# Side-chain replacements in a minibinder against a PTS sugar transporter subunit IIA

The target was the PTS sugar transporter subunit IIA from Clostridiaceae.

Target sequence: MFKEVEIFLPVKGKIIPLTEVEDYLFSRKVLGEGIAIEPEDNYVYSPVDGTVELVYEKKHVILISTKEGLKILIHLGLDSNSFAGKGIACYINPGDTVKKGDKILWFDKEYLTSKISLTTPVLIVNTELIKTLDINYNASNLQDTIMKAVVY

Starting binder sequence: MEEDSEDIEEKIEEVAEMLAKLREAIKKNKNKKISSKAWKRYEKVNFRLVKIIIRIKDSDSEDKEDYLKELERIFNYLQRLQKEFLEQQEKQ

This is the structural model for those sequences.
């Protein structure tokens, strides 16, 4: 029996297709399959139950592993090297267990928008584990499922 | 600095293209013993590539030479993996 993983909307905002992101590493799916979000709020929430695998130096990139082995990447913004790591607060550390809907980041949207694109890719990076993937581009609320992955 | 950044992007594209070709070749292989072994090696390399790409994009580290060396090692490993995989198919 294959297992299904539901991935929730982690940031309130407008969903756009990954292929429309203005960074080829995302739009050509070099880093994986998913969507991107144009944020309308100042908080990021965990899209899955899992374990925090990585939190990158500027706190804007989070990798969460599910019990099924999927690795979910949340990449807040596109031009991270241009903002010097200010305007983000992180509530999690590597090794932490998280539940769907747990608050994981705060970001100062007004401050950061003047410095970088806040387009936020949300990806499954290890797509070889996915048998099928259904994407819901009409999700709009934080508890809405954006992706359903059937895992081998 | 700007020139080094363009070299890294080109190397990433080369590695990603090689990895994509390997993925497709493994998907087409009908021998489960060969493909299962190849998938395990693919998964490790794919995740290694993903992690280094994120570090390149998001790190304050400016040692571009170390990143290029690591990408070249991944590329060379992928070339050998692809060659070994094709040789195993020819013996079947």
């Amino acid at each position: 029996m294959f297992k299904e993983v539901e991935i929730f909307l982690p940031v309130k905002g407008k969903i756009i297709p990954l292929t429309e992101v203005e960074d080829y590493l995302f739009s050509r799916k070099v880093l994986g399959e998913g969507i991107a979000i144009e944020p309308e709020d100042n908080y990021v929430y965990s899209p899955v139950d899992g374990t925090v695998e990585l939190v990158y130096e500027k706190k804007h990139v989070i990798l969460i592993s599910t019990k099924e082995g999927l690795k979910i990447l949340i990449h807040l913004g596109l031009d991270s090297n241009s903002f010097a790591g200010k305007g983000i607060a992180c509530y999690i550390n590597p090794g932490d267990t998280v539940k769907k809907g747990d608050k994981i980041l705060w970001f100062d949207k007004e401050y950061l928008t003047s410095k970088i694109s806040l387009t936020t890719p949300v990806l499954i990076v290890n797509t070889e584990l996915i048998k099928t993937l259904d994407i819901n581009y009409n999700a709009s609320n934080l508890q809405d499922t954006i992706m359903k992955a059937v895992v081998y | 600095m700007e020139e080094d950044s363009e070299d890294i992007e080109e190397k990433i594209e080369e590695v990603a293209e090689m990895l994509a070709k390997l993925r497709e070749a493994i998907k087409k292989n009908k021998n489960k013993k060969i493909s299962s072994k190849a998938w395990k090696r693919y998964e490790k390399v794919n995740f290694r590539l993903v992690k280094i790409i994120i570090r390149i994009k998001d790190s304050d580290s400016e040692d571009k030479e170390d990143y290029l060396k690591e990408l070249e090692r991944i590329f060379n490993y992928l070339q050998r993996l692809q060659k070994e995989f094709l040789e195993q198919q020819e013996k079947q």

Nothing was tested in an assay: all structures and all effects on binding are model predictions.

## Helix 2 at the target's L31 and Y56

The first candidate, carrying I53L and R55W in binder helix 2, scored about level with its parent, the starting design. Leucine kept the isoleucine's contact with target L31 but lost that with L25. Tryptophan, like arginine, only grazed target Y56, so its large ring added little packing. The parent was kept.

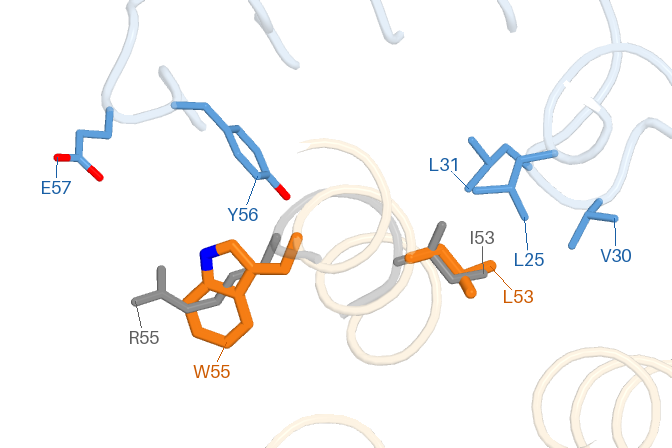
Binder I53L and R55W near target L25, L31 and Y56, with old side chains in gray, new ones in orange and target residues in blue. Throughout, dashed lines are the polar contacts of just the one model drawn; the text goes by what most predictions agree on, which may be fewer bonds.

I54Q with R55I gave a large predicted loss and was discarded. Binder I54 had packed against target Y56, V61 and L73, whereas the candidate could not be placed reliably on the target. A polar amide probably suited this hydrophobic patch poorly, although a contribution from R55I could not be excluded.

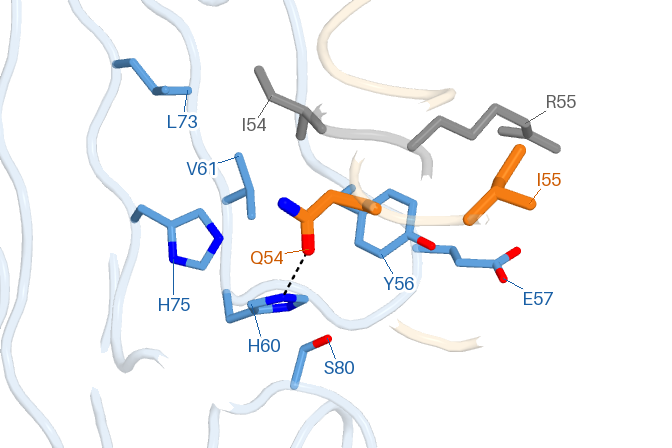
Binder I54Q and R55I with target Y56, V61 and L73.

## Helix 1 and the edges of the site

With E9R and K27R in helix 1, the binder was predicted to bind more tightly. R9 kept the packing on target Y24, though it brought a positive charge near target R28. K27 had made no lasting contact, while R27 hydrogen-bonded to the backbone of target E128 and to Y152, against which it also packed. Arginine's reach and additional hydrogen-bond donors offered a plausible explanation, but the replacements were not tested separately. This candidate became the parent.

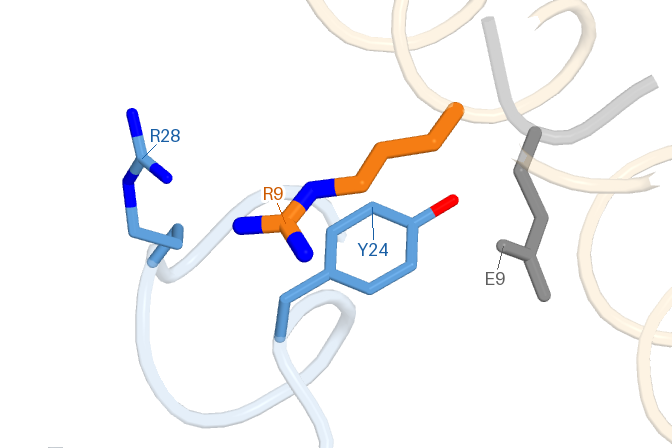
Binder E9R beside target Y24 and R28.

## The hydrophobic center and the E128 flank

I53A and I54L together produced a predicted gain, and both were carried forward. The small A53 retained contact with target L25 and gave up L31. L54 picked up target L31 in place of V61 while keeping Y56 and L73. Leucine's different branching may have let it cover the surface that binder position 53 had vacated.

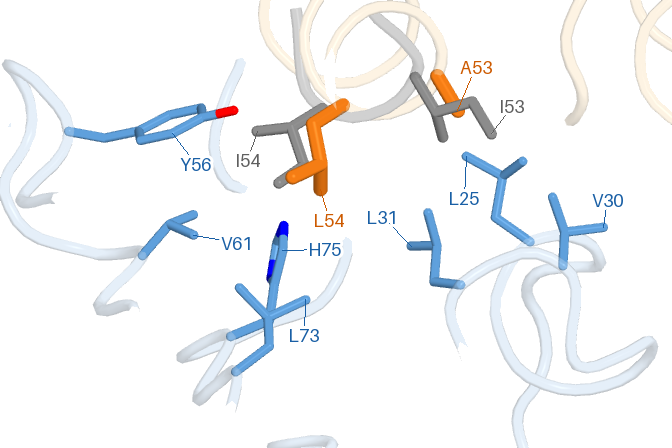
Binder I54L and I53A among target L25, L31, Y56, V61 and L73.

The candidate combining E2L, A16M, E43Q and N46H was expected to be a stronger binder. Binder position 2, in the N-terminal loop, made no stable contact either way, but M16 reached target V30, which alanine had not held in the parent. Q43 packed against target E128 without the like charge of glutamate, and H46 hydrogen-bonded to E128, which asparagine had only brushed. Binder E3 also settled against target Y24. Better complementarity to the acidic E128 was a reasonable inference, though no single replacement could be credited. All four entered the parent.

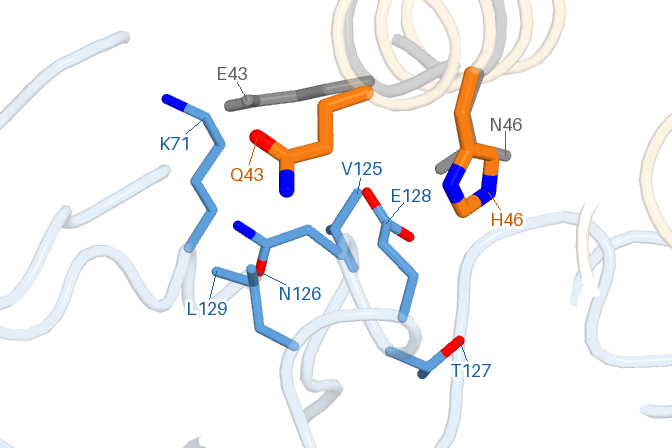
Binder N46H and E43Q near target V125, N126 and E128.

## The end of helix 2 and the aromatic contacts

E3D with D58L made the binder far less likely to bind, by the model. In the parent, E3 had packed on target Y24 and L25, and D58 had packed on target Y56 and hydrogen-bonded to S80. No dependable complex emerged for the candidate, so the cause remained uncertain; the shorter loop side chain or the loss of an acid at binder position 58 could have contributed. Neither was kept.

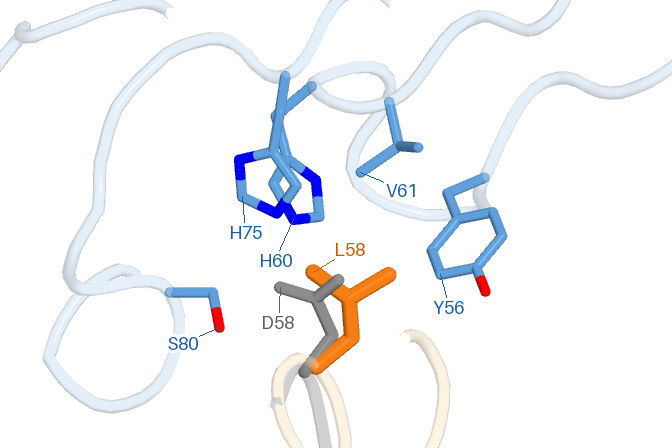
Binder D58L, laid onto the parent's pose, near target Y56, H60 and S80.

W39F, Q43H, R55L and D58A, all in helix 2, together scored far below the parent. The smaller F39 lost tryptophan's packing on target E128, although H43 hydrogen-bonded to that residue and reached target K71 and N126. L55 stayed marginal to target Y56, and A58 packed on Y56 but could not bond to S80. The binder also shifted on the target, which made blame hard to assign. The set was dropped.

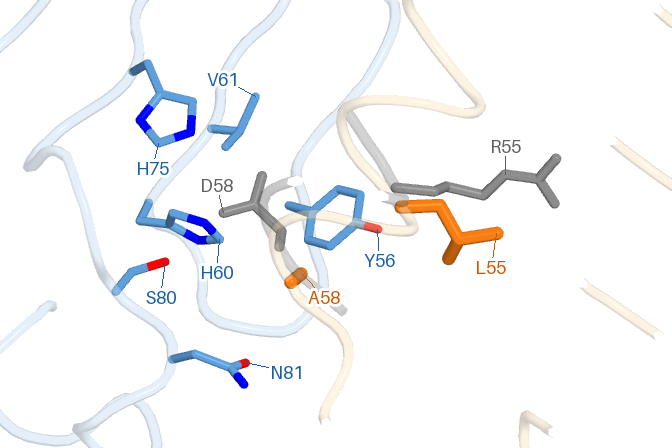
Binder D58A and R55L near target Y56, H60 and S80.

A large predicted loss followed M16V, H46V and F47L, leaving the parent in place. V16 still packed on target V30, but V46 could not reproduce histidine's hydrogen bond to target E128. F47 had spanned target L63, K71 and V125, whereas L47 reached only K71. The smaller aliphatic side chains probably gave up both useful polar contact and covered surface.

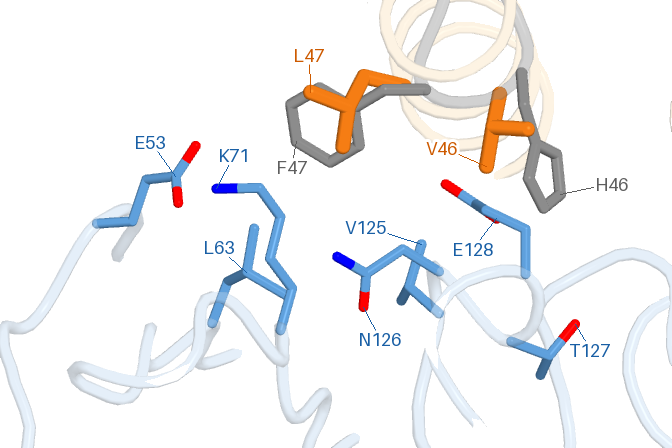
Binder F47L and H46V facing target L63, K71, V125 and E128.

## The target's D23–V30 segment and the neighboring loop

The candidate with E13V, M16R and Y42Q was predicted to bind much more weakly and was rejected. V13 packed on target Y24 but forfeited the salt bridge to R28. R16 kept target V30 and added packing and a hydrogen bond to the backbone of K29, while Q42 lost most of tyrosine's contact with target E128. Removing an acid and adding a base beside the target's positive R28 and K29 may have outweighed the new contacts.

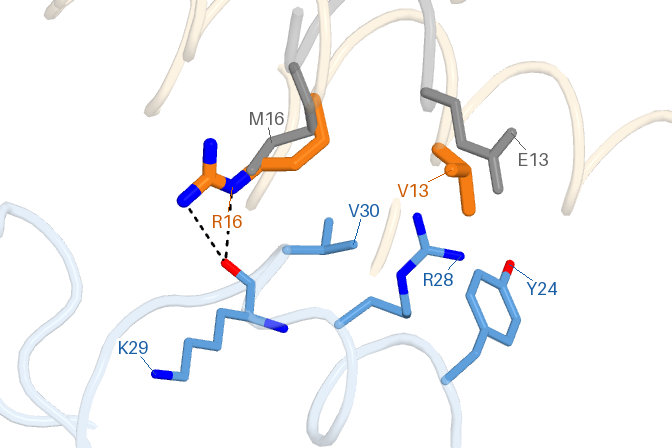
Binder M16R and E13V beside target Y24, R28, K29 and V30.

K57R and S59E were expected to give a weaker binder. R57 preserved lysine's salt bridge to target D23, its packing on L25, F26 and H75, and its hydrogen bond to the L78 backbone. However, the binder's backbone lost hydrogen bonds to target S80 at position 57 and to N81 at loop position 59. The end of helix 2 may have seated less well despite the conserved charge. The parent stood.

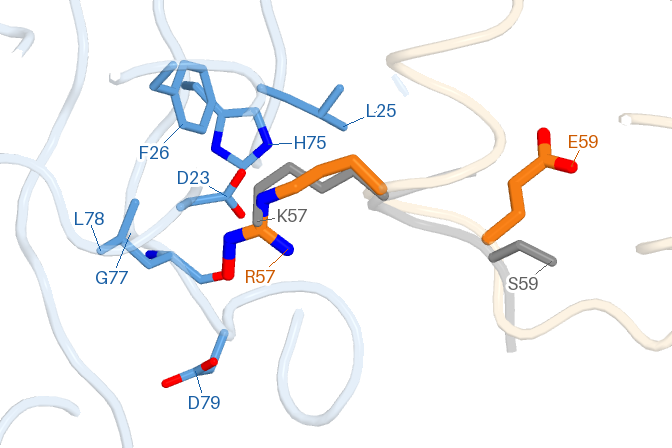
Binder K57R and S59E, with target D23, L25, F26, H75 and L78.

E3D, M16F, Q43I and D60P left the binder much less likely to bind, by the model, and none was retained. D3 lost glutamate's contacts with target Y24 and L25, and I43 hardly reached target E128, where glutamine had packed. Yet F16 extended from target V30 to K29, and P60 gained packing on target N81. These mixed changes did not readily explain the size of the loss.

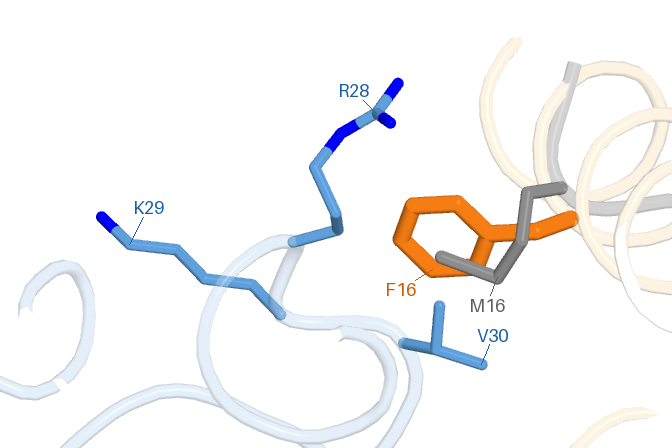
Binder M16F next to target R28, K29 and V30.

V50I with K57L scored below the parent and was set aside. I50 packed on target L31 instead of V125. L57 kept target L25 and F26 but lost the D23 salt bridge, the H75 contact and the hydrogen bonds to L78 and S80. Leucine could apparently stand in for part of lysine's hydrocarbon chain, but not for its charged tip.

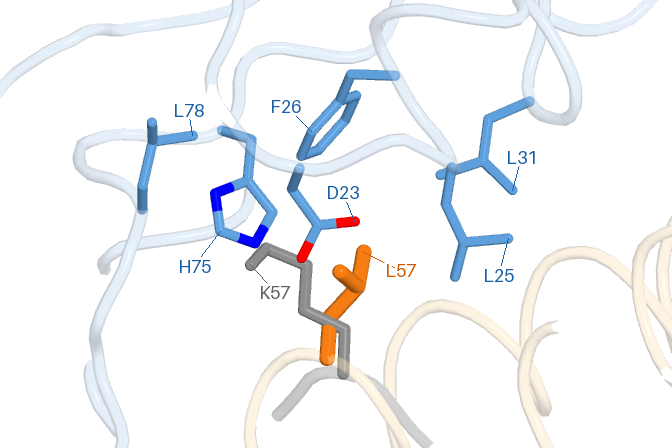
Binder K57L among target D23, L25, F26, H75 and L78.

## Helix 2 between the target's Y56, E128 and D23

The combination of I52V, A53G and D58E yielded a predicted gain and became the parent. Binder position 52 had no lasting contact, and G53, like alanine, only skimmed target L25 and L31. E58 kept the negative charge and the packing on target Y56 but lost the S80 hydrogen bond, which was thus dispensable here. Binder R9, I12 and E13 gained contacts with target Y24 as E3 released it. The local contacts did not explain the gain, which may have reflected this resettling of helix 1.

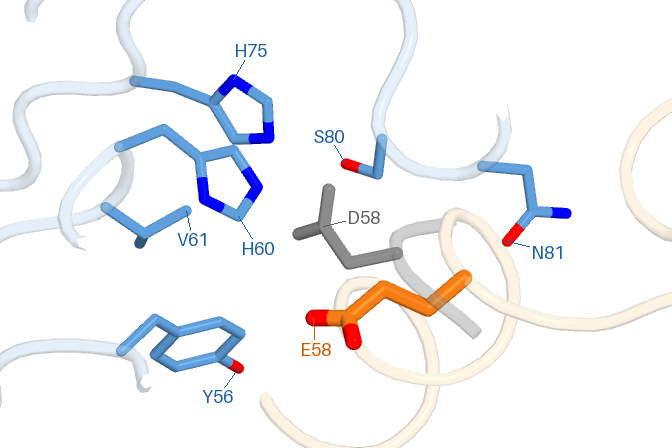
Binder D58E near target Y56, H60 and S80.

E6P and Y42F left predicted binding essentially unchanged, and were not adopted. Binder position 6 stayed clear of the target. F42 packed on target E128 as tyrosine had, suggesting that the ring mattered more than its hydroxyl.

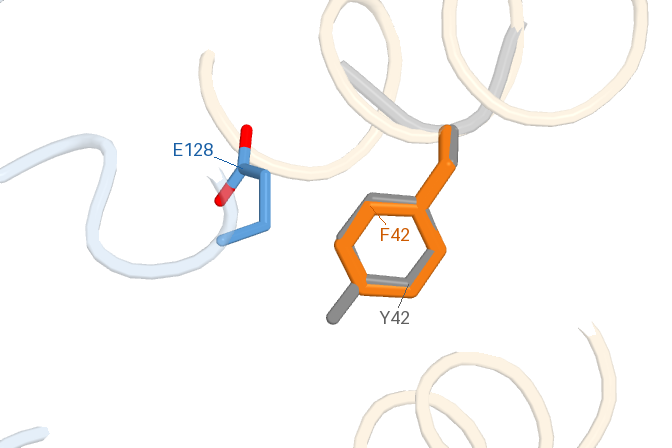
Binder Y42F beside target E128.

The candidate bearing Y42K and K57I was expected to be a far weaker binder, so the parent was retained. K42 replaced ring packing with a salt bridge to target E128. I57 packed on target L25, F26, L31 and H75, but lost the salt bridge to D23 and the hydrogen bond to the L78 backbone. The new contacts apparently did not compensate for the polar bonds and aromatic packing removed.

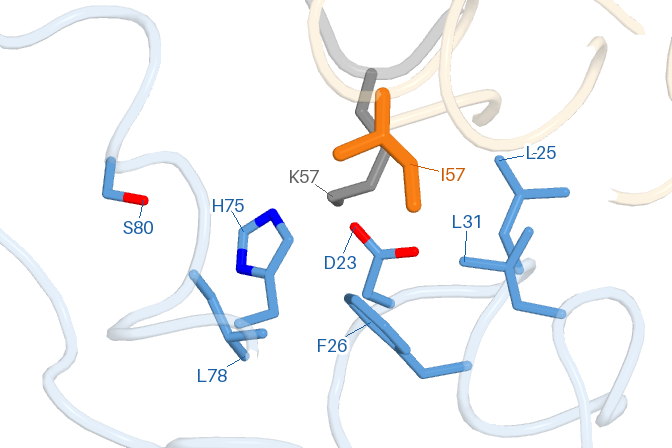
Binder K57I among target D23, L25, F26, L31, H75 and L78.

## The interface as a whole

The best design was the candidate that introduced I52V, A53G and D58E. It scored far above the start, with a confidently predicted interface.

Its sequence was: MLEDSEDIREKIEEVMEMLAKLREAIRKNKNKKISSKAWKRYQKVHFRLVKVGLRIKESDSEDKEDYLKELERIFNYLQRLQKEFLEQQEKQ

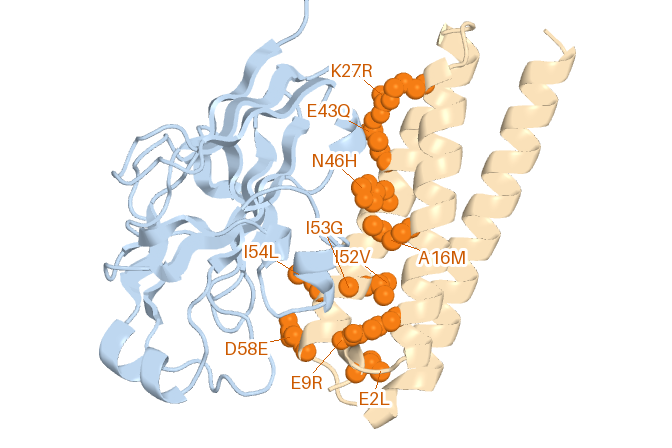
The final complex, with the target in pale blue, the binder in pale orange and side chains differing from the start as orange spheres.

Because replacements were always combined, preferences at single positions remained inferences. At the center, the predictions favored hydrophobic binder residues: F47 across target L63, K71 and V125, V50 on L31 and V125, and L54 on L31, Y56 and L73, with binder position 53 free to be small. Around target E128, they favored rings at binder positions 39 and 42, a neutral polar Q43, and hydrogen-bond donors at 27 and 46.

Toward the other edge, they favored binder K57, which paired with target D23, packed on L25 and F26 and bonded to the L78 backbone; every candidate replacing it scored lower, even with arginine. An acidic residue was preferred at binder position 58, as were E13 opposite target R28 and M16 on target V30. The predictions argued against a polar side chain at binder position 54, aliphatic residues at 57 or 58, and giving up the rings at 42 and 47.